Designing a minibinder against UPF0301 protein EH165_15105

A leucine on a target strand lies at the centre of this site, flanked by other nonpolar side chains and by acidic loops. The target is UPF0301 protein EH165_15105 from Actinomycetes, possibly a single domain of it, and the binder has 66 residues. All structures and outcomes here are computed, with a prediction rather than an experiment deciding each comparison.

Target sequence: MSEHSGVKSGSLLVASPELRGPDFGRTVVYMITHGEEGSLGVVLNKPSEIPVQNVLPQWTELAAKSKVVFVGGPMELSSAMCVGVCRPGVDASDIEGLAPIAGPVCLVSVDSAAGPKGLYLKGVRIFGGHAGWAPGQLVDEVAEGAWSVVASSPQDVLAGPKVDVWFEVLRRQRFPLRWQAWHPGDLERN

Starting binder: MKKSKVEKYFDFILKEPSLAIILMMLAVPHLSEKELKELYEKIKNHPKLKKYSEIFKKMIEYKYKR

The two are predicted to dock like this:
């Protein structure tokens, strides 16, 4: 059966139950880029208390619920990154202000007009900060077991406030990775 | 005249220079070699973006290296 492949744009990094700390414990990272120059992703499951309306009001309508800025990682917290999901049949490479990442998932220019983008996008998620890895660092961390690398679904990016993304991603995997969704170990009170 | 993929990437980078490296990394798998060389020339020749030209050149060279 298919396990995870190597890291690429659109992969998810699922934090091992043993990975601890305020930045990455029980996180799911969506990989935007991975290459010789390093890797960059955004944490999908760390909402902030900052409403999108307060910082990028034009994007509030398209922002996925709960319509807050998410903490994408510890690097460059004052910078924003907007990730969107295209509607069926839309090719992001044809649309001004969109750059494809993987499948229907794209990077979205926040300086573009948000209203017209509703014709092309199911929704967006706005991240403050990001997770970054130096060249070779992420490959080493995966080899050491800090992260499991799995395929994403576009819905993971837009997951609503009731979705436990870490749990849901793990429970849809094949054995043995699937068992980590319920593993007691050093997990927070499961 | 309709904007090319190269012009769309260039305009996006120019609008959001803090994302320049990320957008260049995303361009590499999505543009042809000819398109990447065209984008490189636009970046190299723009006063605000030319500082990224050497790293972008290396990204392109790495992809086409054997």
């Amino acid at each position: 059966m298919s396990e995870h492949s190597g890291v690429k744009s659109g992969s998810l990094l699922v934090a091992s139950p043993e990975l601890r700390g305020p930045d990455f414990g029980r996180t799911v990272v969506y990989m935007i880029t991975h290459g010789e120059e390093g890797s960059l992703g955004v944490v999908l499951n760390k909402p902030s208390e900052i409403p999108v309306q307060n910082v990028l009001p034009q994007w509030t309508e398209l922002a996925a619920k709960s319509k807050v800025v998410f903490v994408g990682g510890p690097m460059e917290l004052s910078s924003a990154m907007c990730v969107g999901v295209c509607r069926p049949g839309v090719d992001a490479s044809d649309i001004e202000g969109l750059a494809p990442i993987a499948g229907p998932v794209c990077l979205v220019s926040v300086d573009s007009a948000a209203g017209p983008k509703g014709l092309y996008l199911k929704g967006v998620r706005i991240f403050g900060g990001h997770a970054g890895w130096a060249p070779g660092q992420l490959v080493d961390e995966v080899a050491e077991g800090a992260w499991s690398v799995v395929a994403s679904s576009p819905q993971d990016v837009l997951a609503g406030p009731k979705v436990d993304v870490w749990f849901e991603v793990l429970r849809r995997q094949r054995f043995p990775l699937r068992w980590q969704a319920w593993h007691p170990g050093d997990l927070e009170r499961n | 005249m309709k904007k090319s993929k190269v012009e769309k990437y260039f305009d996006f980078i120019l609008k959001e220079p803090s994302l320049a490296i990320i957008l260049m990394m995303l361009a590499v798998p999505h543009l042809s070699e000819k398109e990447l060389k065209e984008l490189y020339e636009k970046i190299k020749n723009h006063p605000k973006l030319k500082k990224y030209s050497e790293i972008f050149k290396k990204m392109i060279e790495y992809k086409y290296k054997r």

Each step changes binder residues and compares the variant with the reference, meaning the best design so far. Changes carry forward only when a variant becomes the reference.

Step 1. The changes are Y to N at position 9, L to F at position 26 and Y to E at position 62. Y9 rests on target A99, L26 on target I32, T33, I101 and L107, and Y62 hydrogen-bonds to target E36. The modelled interface deteriorates sharply, leaving no reliable binding pose. Crowding by F26 or repulsion between E62 and target E36 could contribute, but the effects cannot be separated.

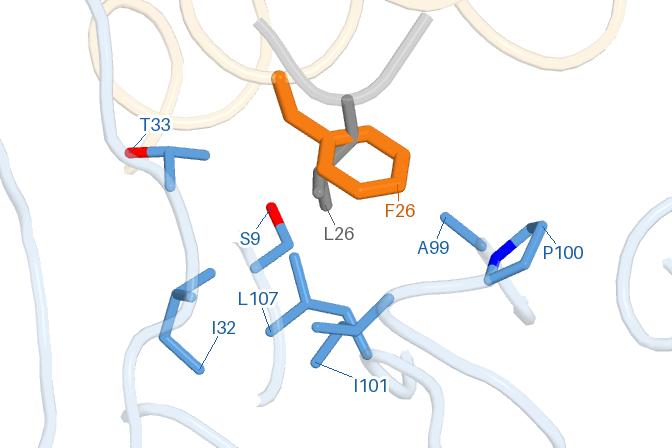
L to F at position 26 near target I32, T33, I101 and L107, with the old side chain gray, the new one orange and target residues blue. Only one of the repeated predictions is pictured each time, with dashes for its possible hydrogen bonds; some don't hold up in repeat predictions, and the text doesn't count them.

Step 2. L to I at position 23 alters a helix 2 residue that lies against target L107. Predicted binding is essentially unchanged, and the reference stays. I23 only grazes that leucine and binder Y9 leaves target A99, so neither contact seems essential in full.

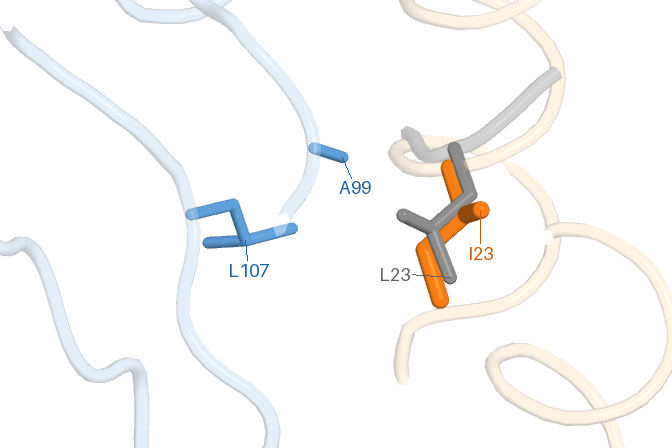
L to I at position 23, with target A99 and L107.

Step 3. L to A at position 19 shortens a loop residue that brushes target A80, M81 and L107. This is predicted to weaken binding, and the variant cannot be placed with confidence. Such light contacts hardly explain the loss; the leucine may also support the binder's own loop.

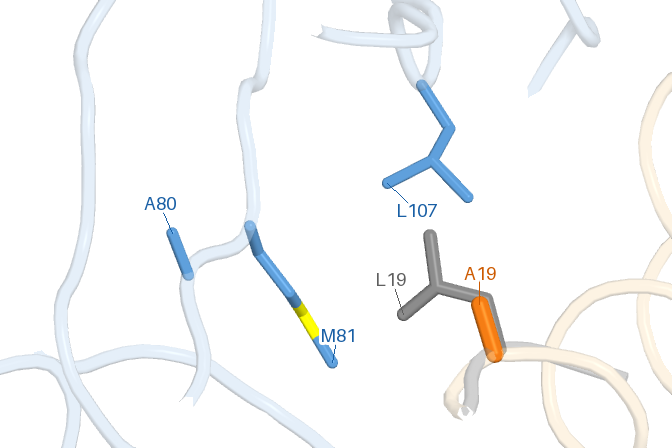
L to A at position 19, with target A80, M81 and L107.

Step 4. This step combines F to Q at position 12, H to I at position 30 and M to Y at position 59. F12, in helix 1, covers target G97, L98, A99, L107, V108 and S109; H30 meets target P100, and M59 target E37. The variant is expected to be a much weaker binder and has no dependable pose. Losing the broad aromatic contact is a plausible cause, though not an isolated one.

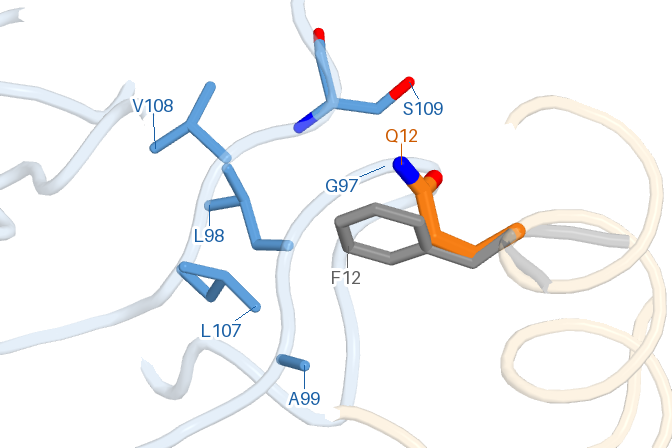
F to Q at position 12, overlaid on the earlier design's pose, with target G97 to A99 and L107 to S109.

Step 5. D to N at position 11 removes a negative charge near target E96, while F to A at position 12 removes the ring from its patch. Predicted binding weakens greatly, with no trustworthy pose. Any relief of repulsion is apparently too small to offset the lost packing.

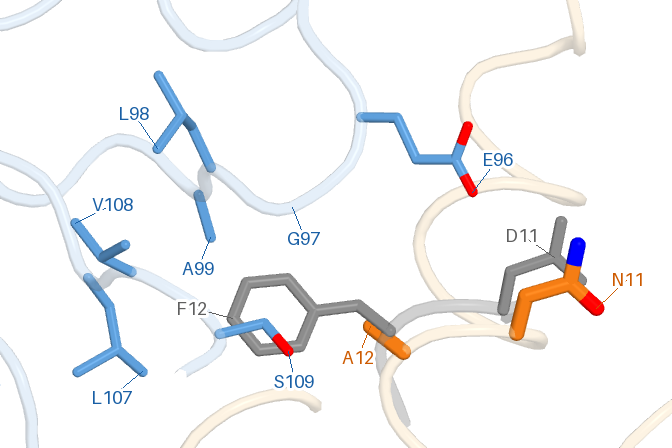
F to A at position 12 and D to N at position 11, with target E96 to A99 and L107 to S109.

Step 6. F to D at position 12 replaces the same ring, and I to A at position 22 trims a helix 2 residue touching target L40 and M81. The modelled interface deteriorates badly, and the binder's placement becomes uncertain. A carboxylate probably suits the largely nonpolar patch poorly, though the smaller A22 may share the blame.

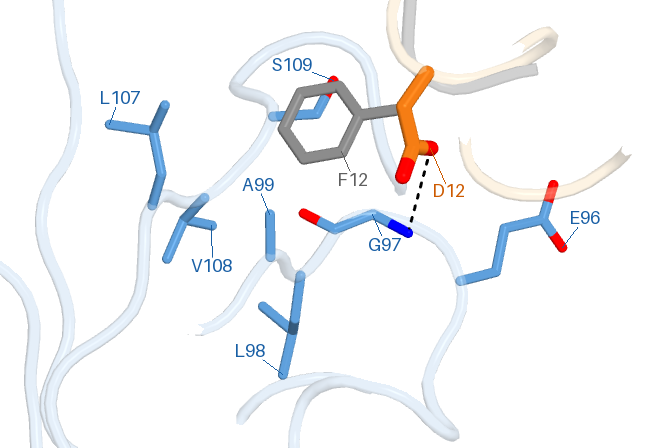
F to D at position 12, with target E96 to A99 and L107 to S109.

Step 7. M to R at position 25 comes with M to E at position 59. M25, in helix 2, contacts target T33, and M59, in helix 4, target E37. The pair is predicted to strengthen binding greatly, and this variant becomes the reference. R25 keeps target T33 and reaches E37, which binder E59 hardly touches. A positive charge plausibly suits this acidic loop, but neither change is tested alone.

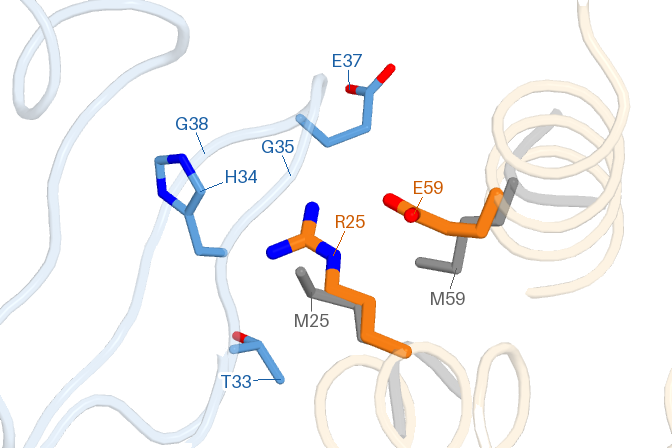
M to R at position 25 and M to E at position 59, with target T33, H34 and E37.

Step 8. The changes are L to V at position 23, beside target L107, and R to Q at position 25, beside target T33 and E37. The modelled interface holds about level, and the reference is kept. V23 only skims target L107, binder Y9 loses target A99, and Q25 hydrogen-bonds to target T33. That bond may compensate, suggesting that position 25 can manage without a charge.

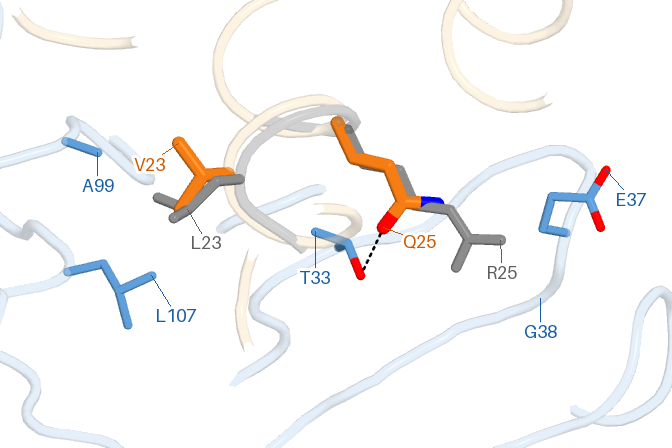
R to Q at position 25 and L to V at position 23, with target T33, E37 and L107.

Step 9. L to W at position 19 enlarges the loop residue near target A80, M81 and L107, and E to R at position 59 reverses a charge near target E37. A far weaker binder is expected. W19 presses on target M81 and L107, and R59 forms a salt bridge with target E37, yet binder L23 loses target L107. The bulky indole may displace its neighbour; added contacts do not guarantee a better fit.

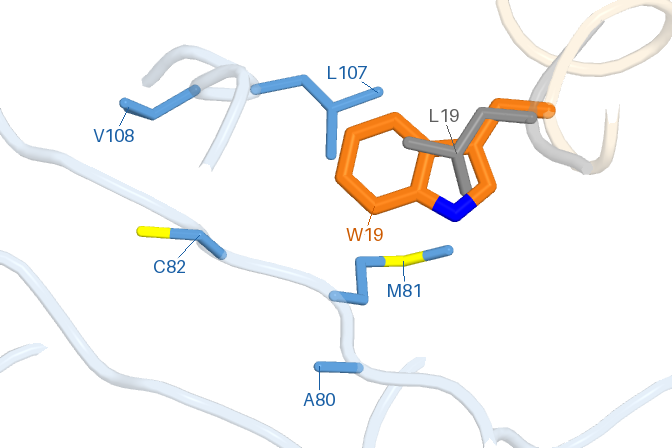
L to W at position 19, with target A80, M81 and L107.

Step 10. K to I at position 8 accompanies F to N at position 12. K8 lies against target D94 and E96, hydrogen-bonding to the D94 backbone, while F12 spans its usual patch. Together they are predicted to weaken binding severely. I8 touches target D94 to E96 without that bond. N12 bonds to the backbone of target G97 and L98 but no longer reaches L107, and binder Y9 and L23 lose their packing. Polar bonds seem a poor substitute for the ring.

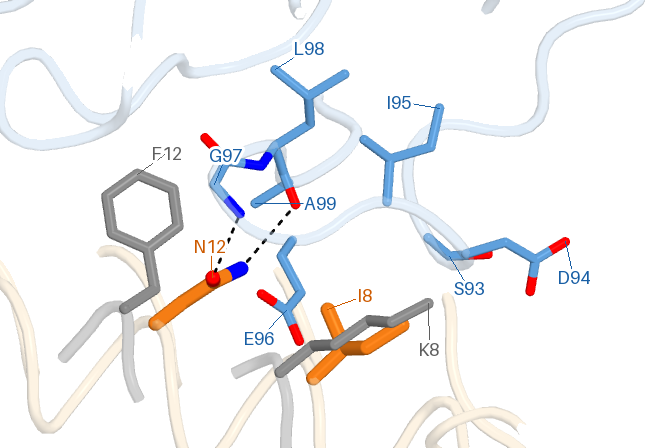
F to N at position 12 and K to I at position 8, with target S93 to A99.

Step 11. F to I at position 12 is the only change, putting a branched hydrocarbon where the ring covers target G97 to A99 and L107 to S109. The modelled interface deteriorates steeply. I12 retains target G97, L98 and S109 but misses A99, L107 and V108, and binder Y9 also loses target A99. Hydrophobicity alone appears insufficient: the ring's reach and flat shape probably matter.

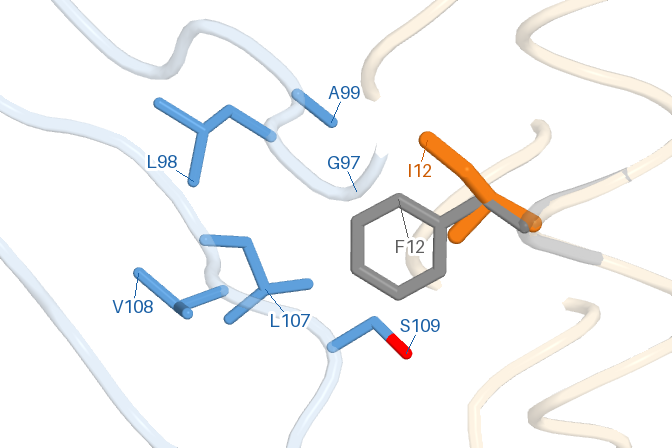
F to I at position 12, with target G97 to A99 and L107 to S109.

Step 12. This variant has L to F at position 23, R to G at position 25 and Y to L at position 62. The old residues contact target L107, T33 with E37, and E36, respectively. It is expected to bind far more weakly, and no convincing pose emerges. Glycine may loosen helix 2 and phenylalanine may crowd the interface, but the cause is unresolved.

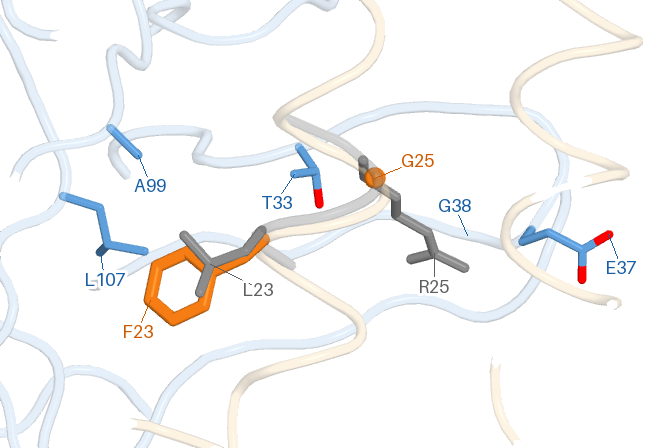
L to F at position 23 and R to G at position 25, overlaid on the earlier design's pose, with target T33, E37 and L107.

Step 13. P to E at position 29 replaces a helix 2 residue with no lasting target contact. The modelled interface improves, making this the new reference. E29 hydrogen-bonds to target S9, and binder H30 gains bonds to the backbone of target P100 and I101. The new bonds may help, as may freeing the helix from proline's constraint.

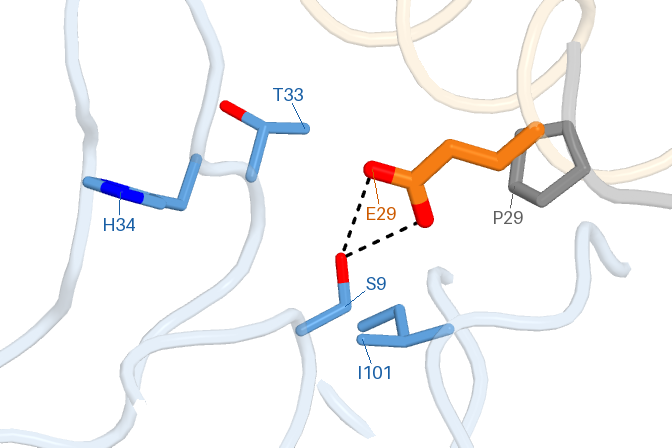
P to E at position 29, with target S9, T33 and I101.

Step 14. E to Q at position 16 neutralises a loop residue that hydrogen-bonds to target S109 and the backbone of V110 and D111. Predicted binding barely moves, so the reference stands. Q16 keeps the bonds to target S109 and V110, while binder S18 gains one to target S79. Hydrogen bonding seems to matter more here than charge.

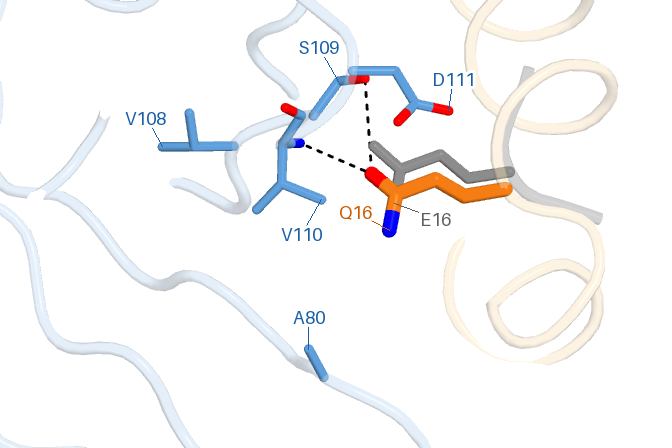
E to Q at position 16, with target S109, V110 and D111.

Step 15. The changes are E to P at position 16, R to H at position 25 and L to I at position 26. E16 bonds to the target's S109 loop, R25 meets target T33 and E37, and L26 sits on target T33, I101 and L107. The modelled interface deteriorates drastically, with no settled pose. Proline cannot make glutamate's hydrogen bonds and isoleucine may pack differently, but no single change can be blamed.

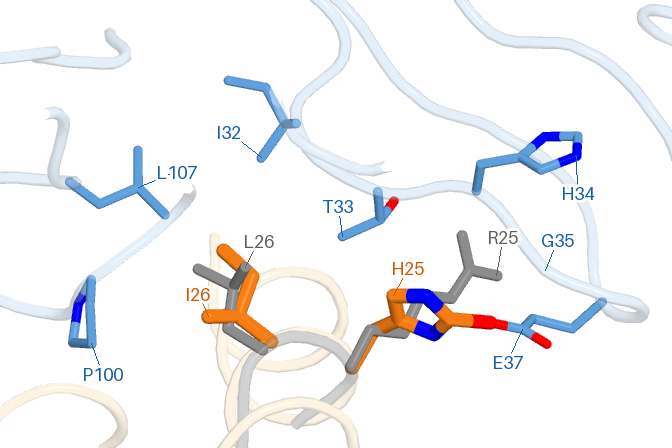
L to I at position 26 and R to H at position 25, with target I32, T33, E37 and L107.

Step 16. I to T at position 22 joins E to M at position 59 and E to D at position 61. I22 contacts target L40 and M81, E59 lies against the like-charged target E37, and E61 has no stable target partner. A stronger binder is expected, and all three changes enter the reference. T22 lightly touches target I32, T33, L40 and L107, M59 rests on target E37, and D61 stays clear. Binder L19 now packs against target M81, while R25 and Y62 lose packing on target E37. Reduced repulsion or more room for L19 could explain the gain.

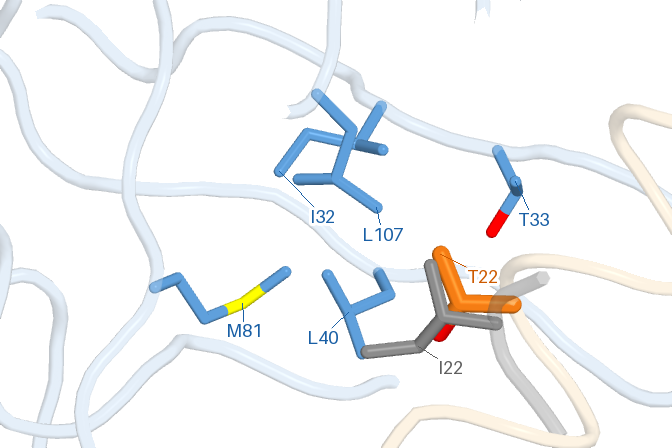
I to T at position 22, with target I32, T33, L40, M81 and L107.

Step 17. T to P at position 22 alters the residue skimming target I32, T33, L40 and L107. The modelled interface is about as good as before, and the reference remains. P22 just reaches target T33 and L40, suggesting that close packing is unnecessary here.

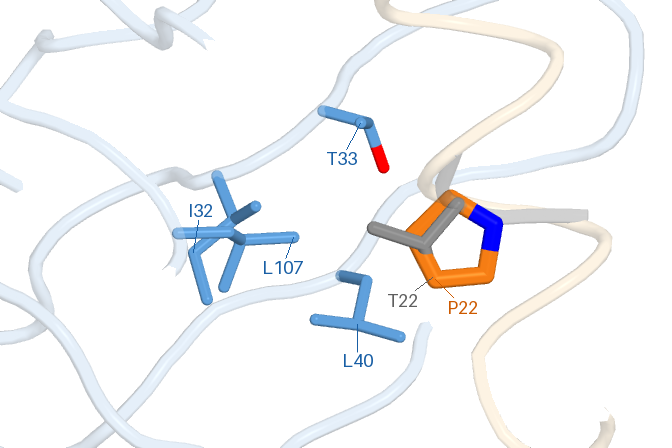
T to P at position 22, with target I32, T33, L40 and L107.

Step 18. The changes are E to D at position 16, E to R at position 29 and H to Q at position 30. E16 bonds to target S109 and V110, E29 bonds to target S9, and H30 rests on target P100. The combination is predicted to weaken binding greatly. D16 loses its bonds but stays near the acidic target D111. R29 trades target S9 for the I101 backbone, Q30 keeps target P100, and binder M59 leaves target E37. Aspartate may be too short, though the other changes could contribute.

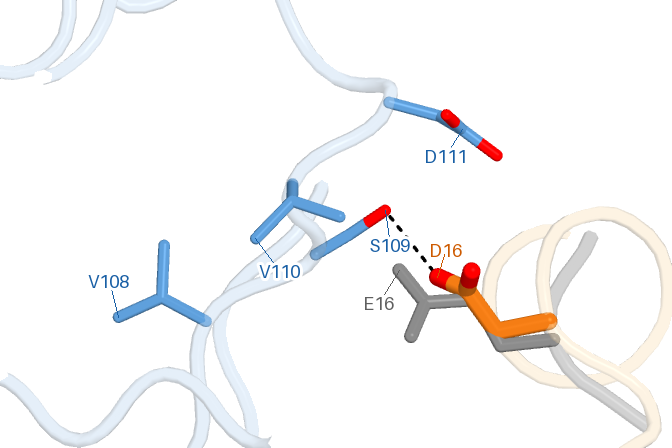
E to D at position 16, with target V108 to D111.

The best design comes from step 16 and is expected to be a much stronger binder than the start, with a confidently modelled interface. It carries T22, R25, E29 and D61, with position 59 back to methionine.

Final binder: MKKSKVEKYFDFILKEPSLAITLMRLAVEHLSEKELKELYEKIKNHPKLKKYSEIFKKMIDYKYKR

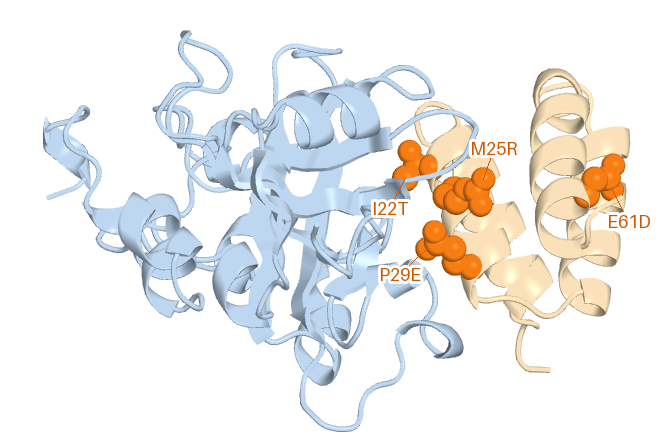
The final complex, with the target pale blue, the binder pale orange and side chains that differ from the start as orange spheres.

The predictions favor a binder built around F12, whose ring covers target G97 to A99 and L107 to S109. Every variant lacking it fares far worse, including the lone isoleucine swap. Around target M81, I101 and L107, they favor medium aliphatic side chains: leucine at binder position 19, leucine, isoleucine or valine at 23, and leucine at 26, although alternatives at 26 appear only in combinations. Binder position 22 tolerates the smaller threonine or proline.

At the rim, the predictions favor polar side chains long enough to reach their partners. These are glutamate or glutamine at binder position 16 for target S109 and V110, glutamate at 29 for target S9, and arginine or possibly glutamine at 25 for target T33. In the final model, binder R25 also forms a salt bridge with target E37, which neutral binder M59 rests against. The choices to avoid are replacing F12, shrinking L19 to alanine and, on less direct evidence, shortening E16 or adding bulky aromatics at binder positions 19, 23 and 26.